Biochemist: The target is the stress responsive A/B barrel domain from Propionispira arboris: MIVNNVLLKLKNQDKNNINKAQGVLLSMKGKINILQDIQVEENVRPGKSTYDLLLITKYASLEDLDAYLTHPAHLEVAKYIGGVLDTQASFCYEIK

The starting nanobody, numbered sequentially along its chain, is: QVQLVESGGGLVQAGGTLKLSCAASGSTDNIIDMAWYRQAPGKQRELVASINLEDFTFYADSVKGRFTISKDNAENTLYLRMNSLKPEDTAVYYCKALRYLRRRLDDYWGQGTQVTVSS

Predicted complex (target, then binder):
Amino acid sequence: MIVNNVLLKLKNQDKNNINKAQGVLLSMKGKINILQDIQVEENVRPGKSTYDLLLITKYASLEDLDAYLTHPAHLEVAKYIGGVLDTQASFCYEIK
Amino acid sequence: QVQLVESGGGLVQAGGTLKLSCAASGSTDNIIDMAWYRQAPGKQRELVASINLEDFTFYADSVKGRFTISKDNAENTLYLRMNSLKPEDTAVYYCKALRYLRRRLDDYWGQGTQVTVSS
Repeated sequence: MIVNNVLLKLKNQDKNNINKAQGVLLSMKGKINILQDIQVEENVRPGKSTYDLLLITKYASLEDLDAYLTHPAHLEVAKYIGGVLDTQASFCYEIK
Repeated sequence: QVQLVESGGGLVQAGGTLKLSCAASGSTDNIIDMAWYRQAPGKQRELVASINLEDFTFYADSVKGRFTISKDNAENTLYLRMNSLKPEDTAVYYCKALRYLRRRLDDYWGQGTQVTVSS
């Protein structure tokens, strides 16, 4: 199983903007067959060097992760996120 | 809690039009996505169309160009306009709401409304 983790820092870190981005990400649930799980966690201890959201997604394989990235439902969400995002970091690992 | 009540189903000839409605009540704040699913006899329930909190829509390929999803936020009502109906569209149509509140994702389902398309 492949687990992808993406840390997101928004341009505008207001609570309403963070909640909206979280809702937009979570709205992908149930629309992408190869996306086995989606979690979006809010940072409860913000500071100068911290991120706002943690996106966790799960797939059967790296091929399925690639298919997720090009899925129409993801492309619309990715456009929205790209417009509000300051920076991101990612870490992808496998559970055997 | 969210309650969903579908209406507008019925019998229609092939090529016809129907408009389904889904009235939402209860704790409708924090709904992040609403959708129509359908289930034909002997088949699995399938996603037909969805609309999220930013009005992003998604359509199954089998209905794209024929069906239109929309919502009325003032009335808490979801719609599905179905044009150019085919016998293959015969199914029970279900409304679904996805709510995110206090770190929980919850699905809420209506009881369904029957759509029958005759040739």

Structural biologist: The structures are models, and every effect on binding is estimated from them without experimental testing.

Biochemist: What does the first trial, D106T in the nanobody's CDR3, do?

Structural biologist: It is predicted to weaken binding. Neither Asp106 nor the threonine replacing it makes a lasting contact with the target, so the interface offers no explanation. The starting sequence remains the working design.

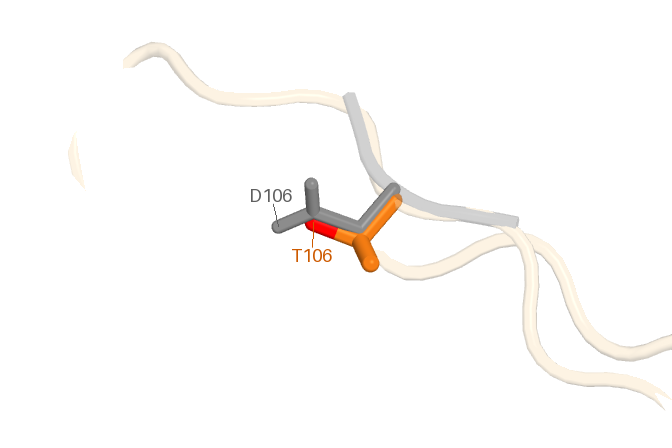
D106T, with no target residue near enough to draw; close-ups show the old side chain in gray, the new one in orange and target residues in blue. Only one of the repeated predictions is pictured each time, with dashes for its possible hydrogen bonds; some don't hold up in repeat predictions, and the text doesn't count them.

Biochemist: And L101S, in the same loop?

Structural biologist: The model sees essentially no change. Neither leucine nor the small, polar serine holds a contact with the target, which may be why the position tolerates both. Leu101 stays.

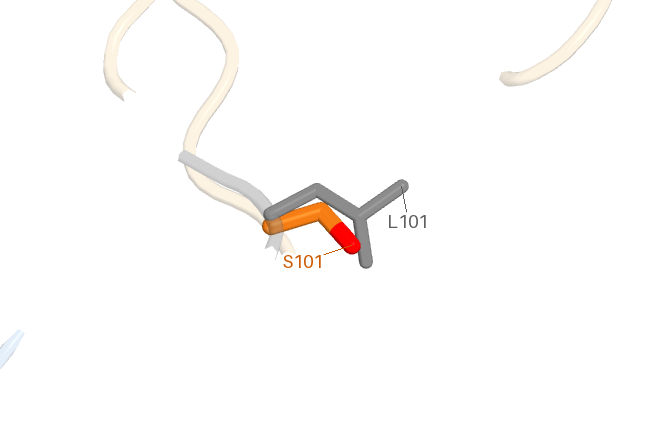
L101S, with no target residue in range.

Biochemist: What about L53Y and E54F in CDR2, together with Y100F in CDR3?

Structural biologist: That variant is far less likely to bind, by the model, and has no reliable placement on the target. In the working design, Leu53 rests on the target's helical Gly23 and Val24. Glu54 lies against Lys20, Val24 and Tyr80, forming a salt bridge with the lysine, while Tyr100 covers Gln22 and Leu26 and hydrogen-bonds to the glutamine. Two new rings might crowd the helix, and phenylalanine lacks tyrosine's hydroxyl, but the three effects cannot be separated.

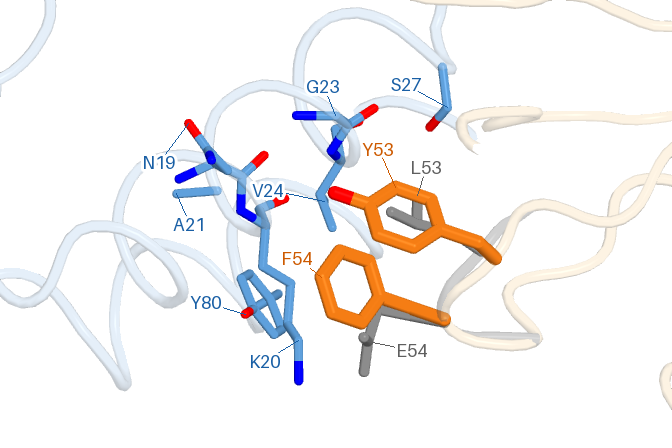
E54F and L53Y laid onto the earlier design's pose, near target Lys20, Gly23, Val24 and Tyr80.

Biochemist: How does the combination of L53I, R103I and L105F fare?

Structural biologist: It is expected to hurt badly, and again the binding pose is uncertain. In CDR3, the binder's Arg103 forms a salt bridge with Glu41 on a target strand, which isoleucine cannot do. Leu105 sits against target Leu26 and Lys29. The other two edits preserve hydrophobicity but alter shape, so any of the three could contribute.

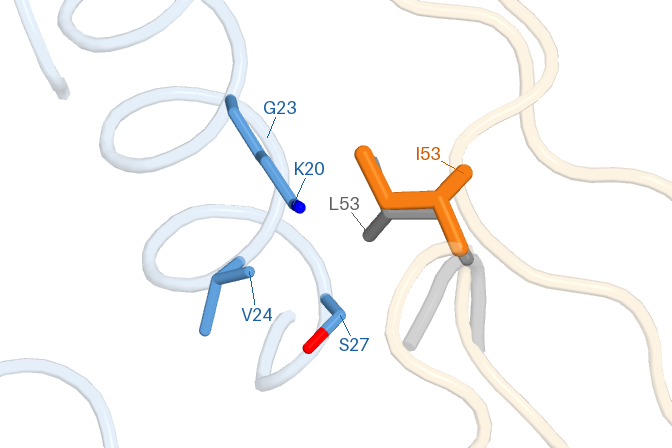
L53I beside target Lys20, Gly23, Val24 and Ser27.

Biochemist: What happens with L98N alone, in CDR3?

Structural biologist: Predicted binding weakens sharply, and the model cannot settle on a complex. Leu98 only grazes target Leu26, Ser27 and Lys29, so direct contacts hardly account for so large an effect. Perhaps the leucine supports the loop's shape or shields the interface from water in a way that polar asparagine cannot.

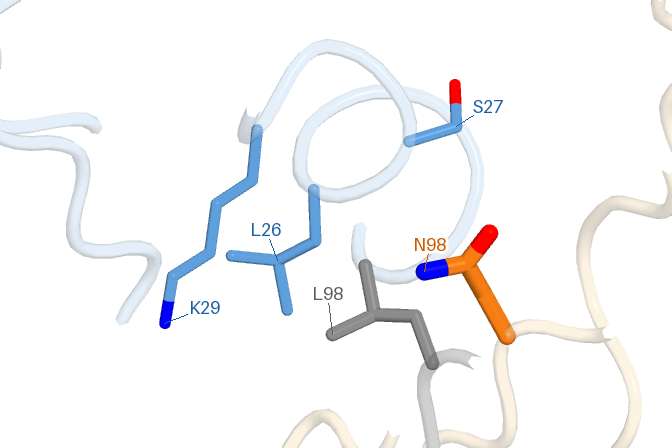
L98N near target Leu26, Ser27 and Lys29.

Biochemist: And F56W, in CDR2?

Structural biologist: By the model, this version is much less likely to bind. Phe56 lies against Glu76 and Tyr80 on a second target helix. Tryptophan keeps both and also reaches Val24 and Val77, while the binder's Asp107 gains a salt bridge to target Lys29. However, binder Glu54 loses its hold on Val24 and Tyr80. The larger ring may displace its neighbor, so touching more of the target need not mean a better fit.

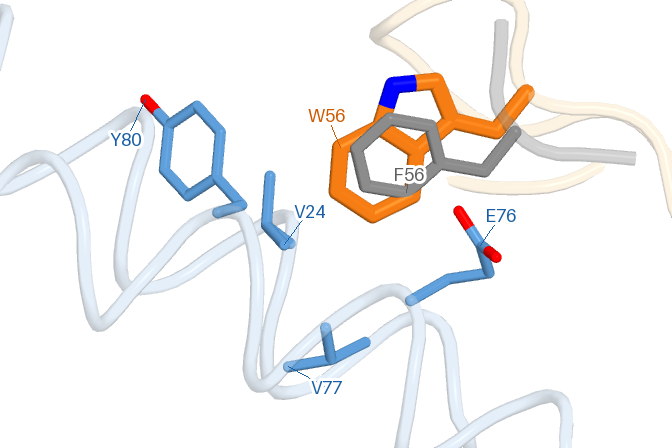
F56W among target Val24, Glu76, Val77 and Tyr80.

Biochemist: What does F58A do, two residues along?

Structural biologist: It is predicted to weaken binding greatly. The binder's Phe58 leans on His71, in a target loop just before that second helix, whereas alanine keeps no consistent contact. A methyl group is presumably too short to replace the broad surface of the ring.

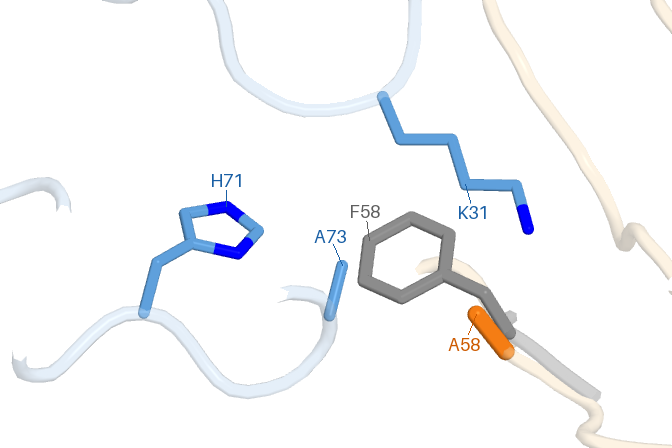
F58A near target Lys31, His71 and Ala73.

Biochemist: Suppose D33F, F58W and Y100S go in together.

Structural biologist: The expected harm is large, with no dependable pose. Asp33, in CDR1, forms a salt bridge with target Lys31, and phenylalanine has no charge to offer it. The trial also enlarges the ring that meets target His71 and removes the one covering Gln22 and Leu26. Each is a plausible cost, but none is isolated.

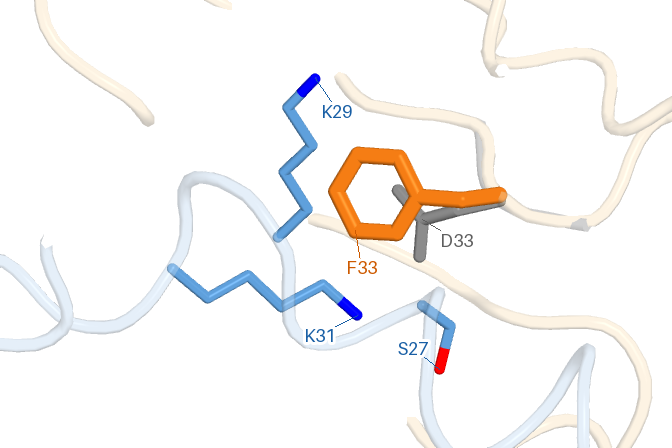
D33F laid onto the earlier design's pose, near target Ser27, Lys29 and Lys31.

Biochemist: What about reversing a charge with E54R?

Structural biologist: Binding becomes far less likely, by the model, which finds no convincing way to seat the nanobody. Glu54 pairs with target Lys20 and touches Val24 and Tyr80. Arginine would bring a longer, positive side chain next to that lysine, so repulsion, crowding or both may be responsible.

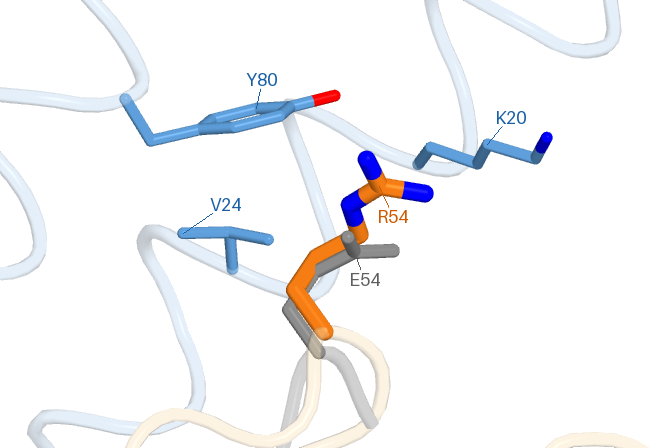
E54R beside target Lys20, Val24 and Tyr80.

Biochemist: How does F56I turn out?

Structural biologist: It is predicted to strengthen binding greatly, and this variant becomes the working design. Isoleucine meets the same target residues as phenylalanine, Glu76 and Tyr80, and the binder's Glu54 even loses its salt bridge to Lys20. The contacts alone do not explain the gain. Given the tryptophan result, I infer that a compact, branched side chain fits this helix surface better than a ring.

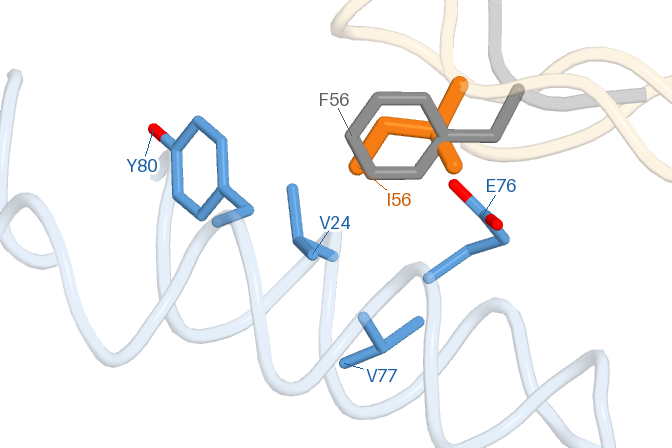
F56I among target Val24, Glu76, Val77 and Tyr80.

Biochemist: With Ile56 in place, what does E54A do?

Structural biologist: Predicted binding is about the same. Alanine keeps the contact with target Tyr80 and gives up Lys20 and Val24. Meanwhile, binder Leu53 reaches Lys20, and framework Tyr37 gains a hydrogen bond to the backbone of target Gly30. With its salt bridge already gone, the glutamate seems dispensable, though the working design keeps it.

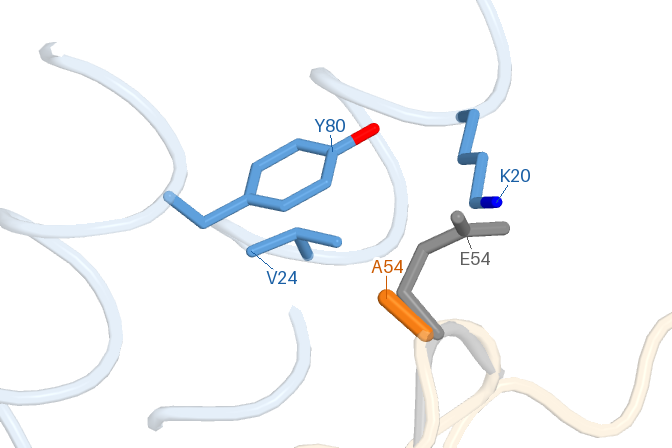
E54A beside target Lys20, Val24 and Tyr80.

Biochemist: And E54D with Y100H and L105M?

Structural biologist: Together they are expected to hurt. Asp54 restores the salt bridge to target Lys20 and still touches Tyr80, but loses Val24. His100 keeps tyrosine's contacts with Gln22 and Leu26, and Met105 keeps leucine's with Leu26 and Lys29. Such similar contacts leave the cause unclear, although they show that recovering the salt bridge does not guarantee a better prediction.

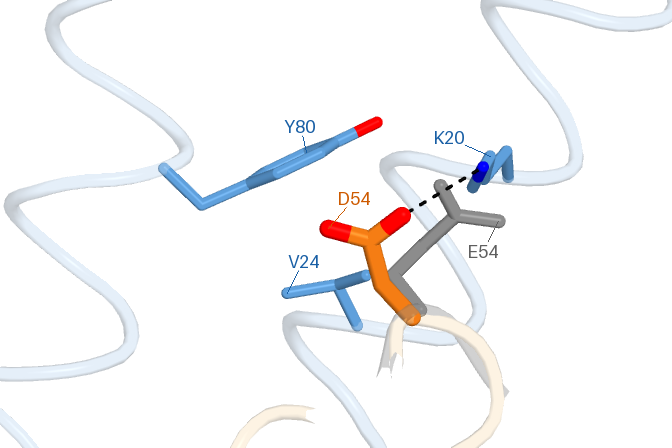
E54D beside target Lys20, Val24 and Tyr80.

Biochemist: What does L101S do now that the working design carries Ile56?

Structural biologist: Once again, it leaves the prediction effectively unchanged. Neither side chain engages the target steadily in this background either, and the leucine is retained.

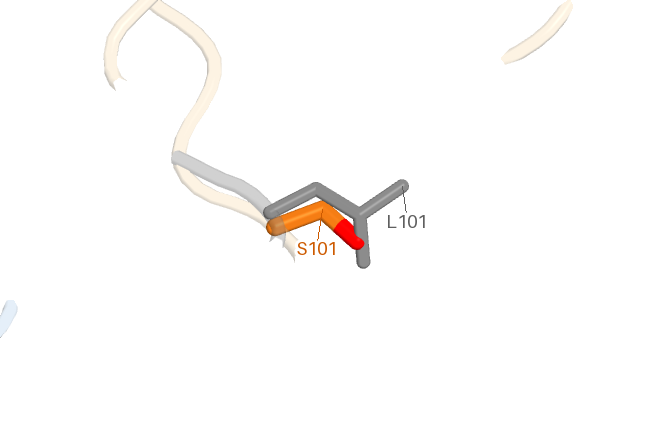
L101S, with no target residue close enough to appear.

Biochemist: What about N30G, in CDR1?

Structural biologist: The nanobody is about as likely to bind as before, by the model. Neither asparagine nor glycine has a stable target contact here. Elsewhere, binder Leu105 slips off target Leu26 at no evident cost. The edit is not carried forward.

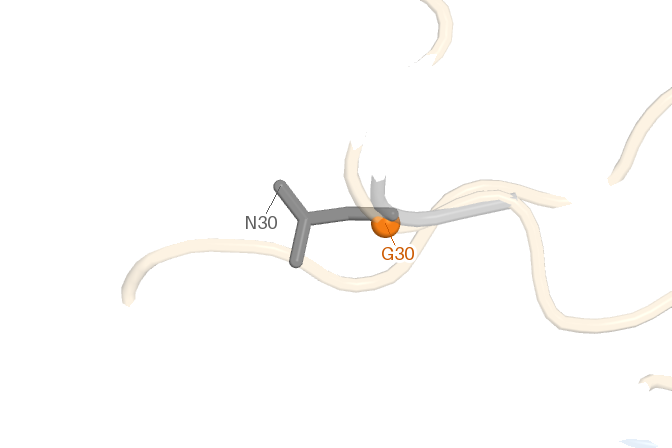
N30G, with no target residue nearby to draw.

Biochemist: How do S50G, K96R and Y100S do as a set?

Structural biologist: They are predicted to weaken binding. In CDR2, Ser50 hydrogen-bonds to target Lys31, which glycine only brushes. Ser100 loses Gln22 and scarcely reaches Leu26. On the other hand, Arg96 in CDR3 hydrogen-bonds to the backbone of target Lys29, which Lys96 merely skims. Binder Tyr37 also bonds to the Gly30 backbone, and Asp107 pairs with Lys29. These polar gains apparently fail to offset the losses, though no single edit can be blamed.

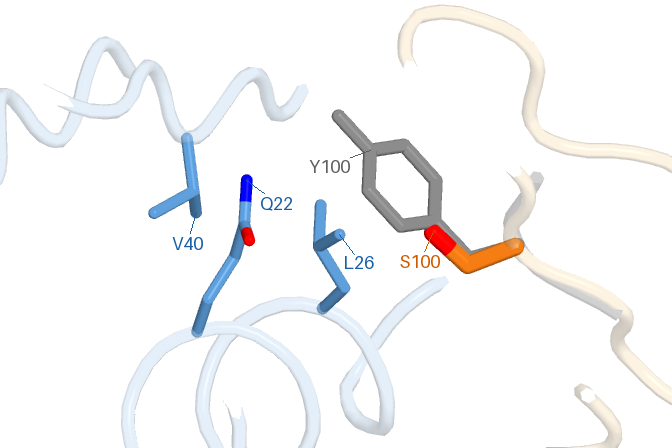
Y100S near target Gln22, Leu26 and Val40.

Biochemist: And D33G, S50K and L53M?

Structural biologist: That set is expected to hurt severely, leaving no trustworthy pose. Binder Asp33 touches target Ser27 and, with Ser50, holds Lys31. The edits remove both polar partners of that lysine and put a positive charge beside it, a plausible source of trouble. Methionine also replaces the leucine over Gly23 and Val24, and its share is unknown.

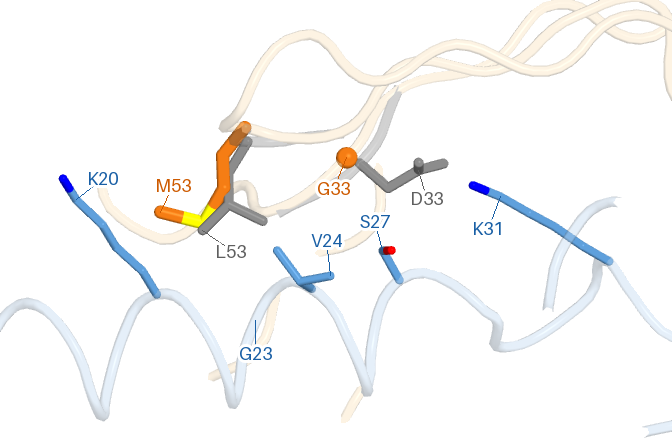
L53M and D33G laid onto the earlier design's pose, near target Gly23, Val24, Ser27 and Lys31.

Biochemist: What comes of T28I, E54A and I56V?

Structural biologist: This combination is predicted to strengthen binding and becomes the working design. Position 28, in CDR1, has no sustained target contact before or after. Ala54 retains only target Tyr80, and Val56 keeps Glu76 and Tyr80. Binder Leu53 gains Lys20, while Tyr100 loses Gln22. Smaller side chains may let CDR2 settle against the helices, but E54A alone was neutral and the other edits are not isolated, so the credit belongs to the set.

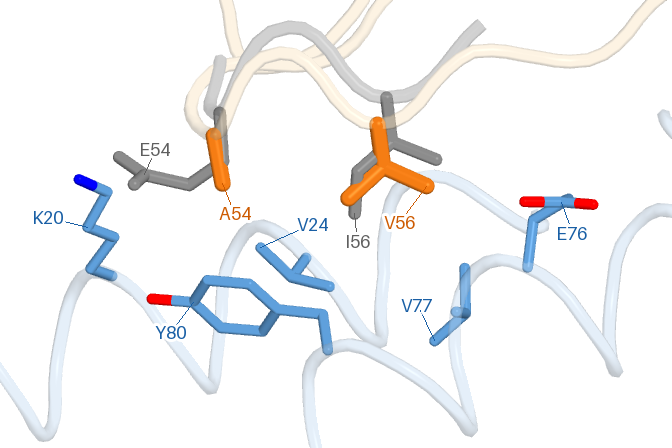
I56V and E54A near target Lys20, Val24, Glu76, Val77 and Tyr80.

Biochemist: Which design is best overall?

Structural biologist: That last one, which differs from the start by T28I, E54A and F56V. By the model, it is far more likely to bind than the starting nanobody, and its interface is predicted with confidence. Its sequence is: QVQLVESGGGLVQAGGTLKLSCAASGSIDNIIDMAWYRQAPGKQRELVASINLADVTFYADSVKGRFTISKDNAENTLYLRMNSLKPEDTAVYYCKALRYLRRRLDDYWGQGTQVTVSS

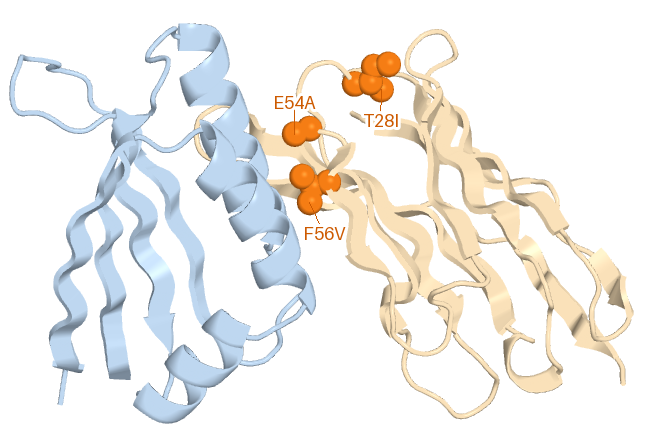
The final complex, with the target pale blue, the binder pale orange and side chains that differ from the start as orange spheres.

Biochemist: So what does this target want from a binder?

Structural biologist: The predictions favor hydrophobic cover for its two helices. Binder Ile32, Leu53, Tyr100 and Leu105 cover the stretch from target Lys20 to Lys29. Against Glu76 and Tyr80, a compact, branched isoleucine or valine is favored at binder position 56, and alanine suffices at 54. Phe58 supplies a ring against target His71, Pro72 and Ala73, and Leu98 is worth keeping despite its light contact.

The modeled polar anchors are binder Asp33 and Ser50 at target Lys31, with framework Leu47 alongside, Asn52 at Ser27, and Arg103 at Glu41. Support for these is less direct, since those that were edited changed only in combinations.

The predictions argue against tryptophan at 56, arginine at 54, alanine at 58, asparagine at 98 and threonine at 106. Binder positions 30 and 101 tolerate the smaller residues tried. Above all, a suitable size and shape appear to matter more here than extra contacts or salt bridges.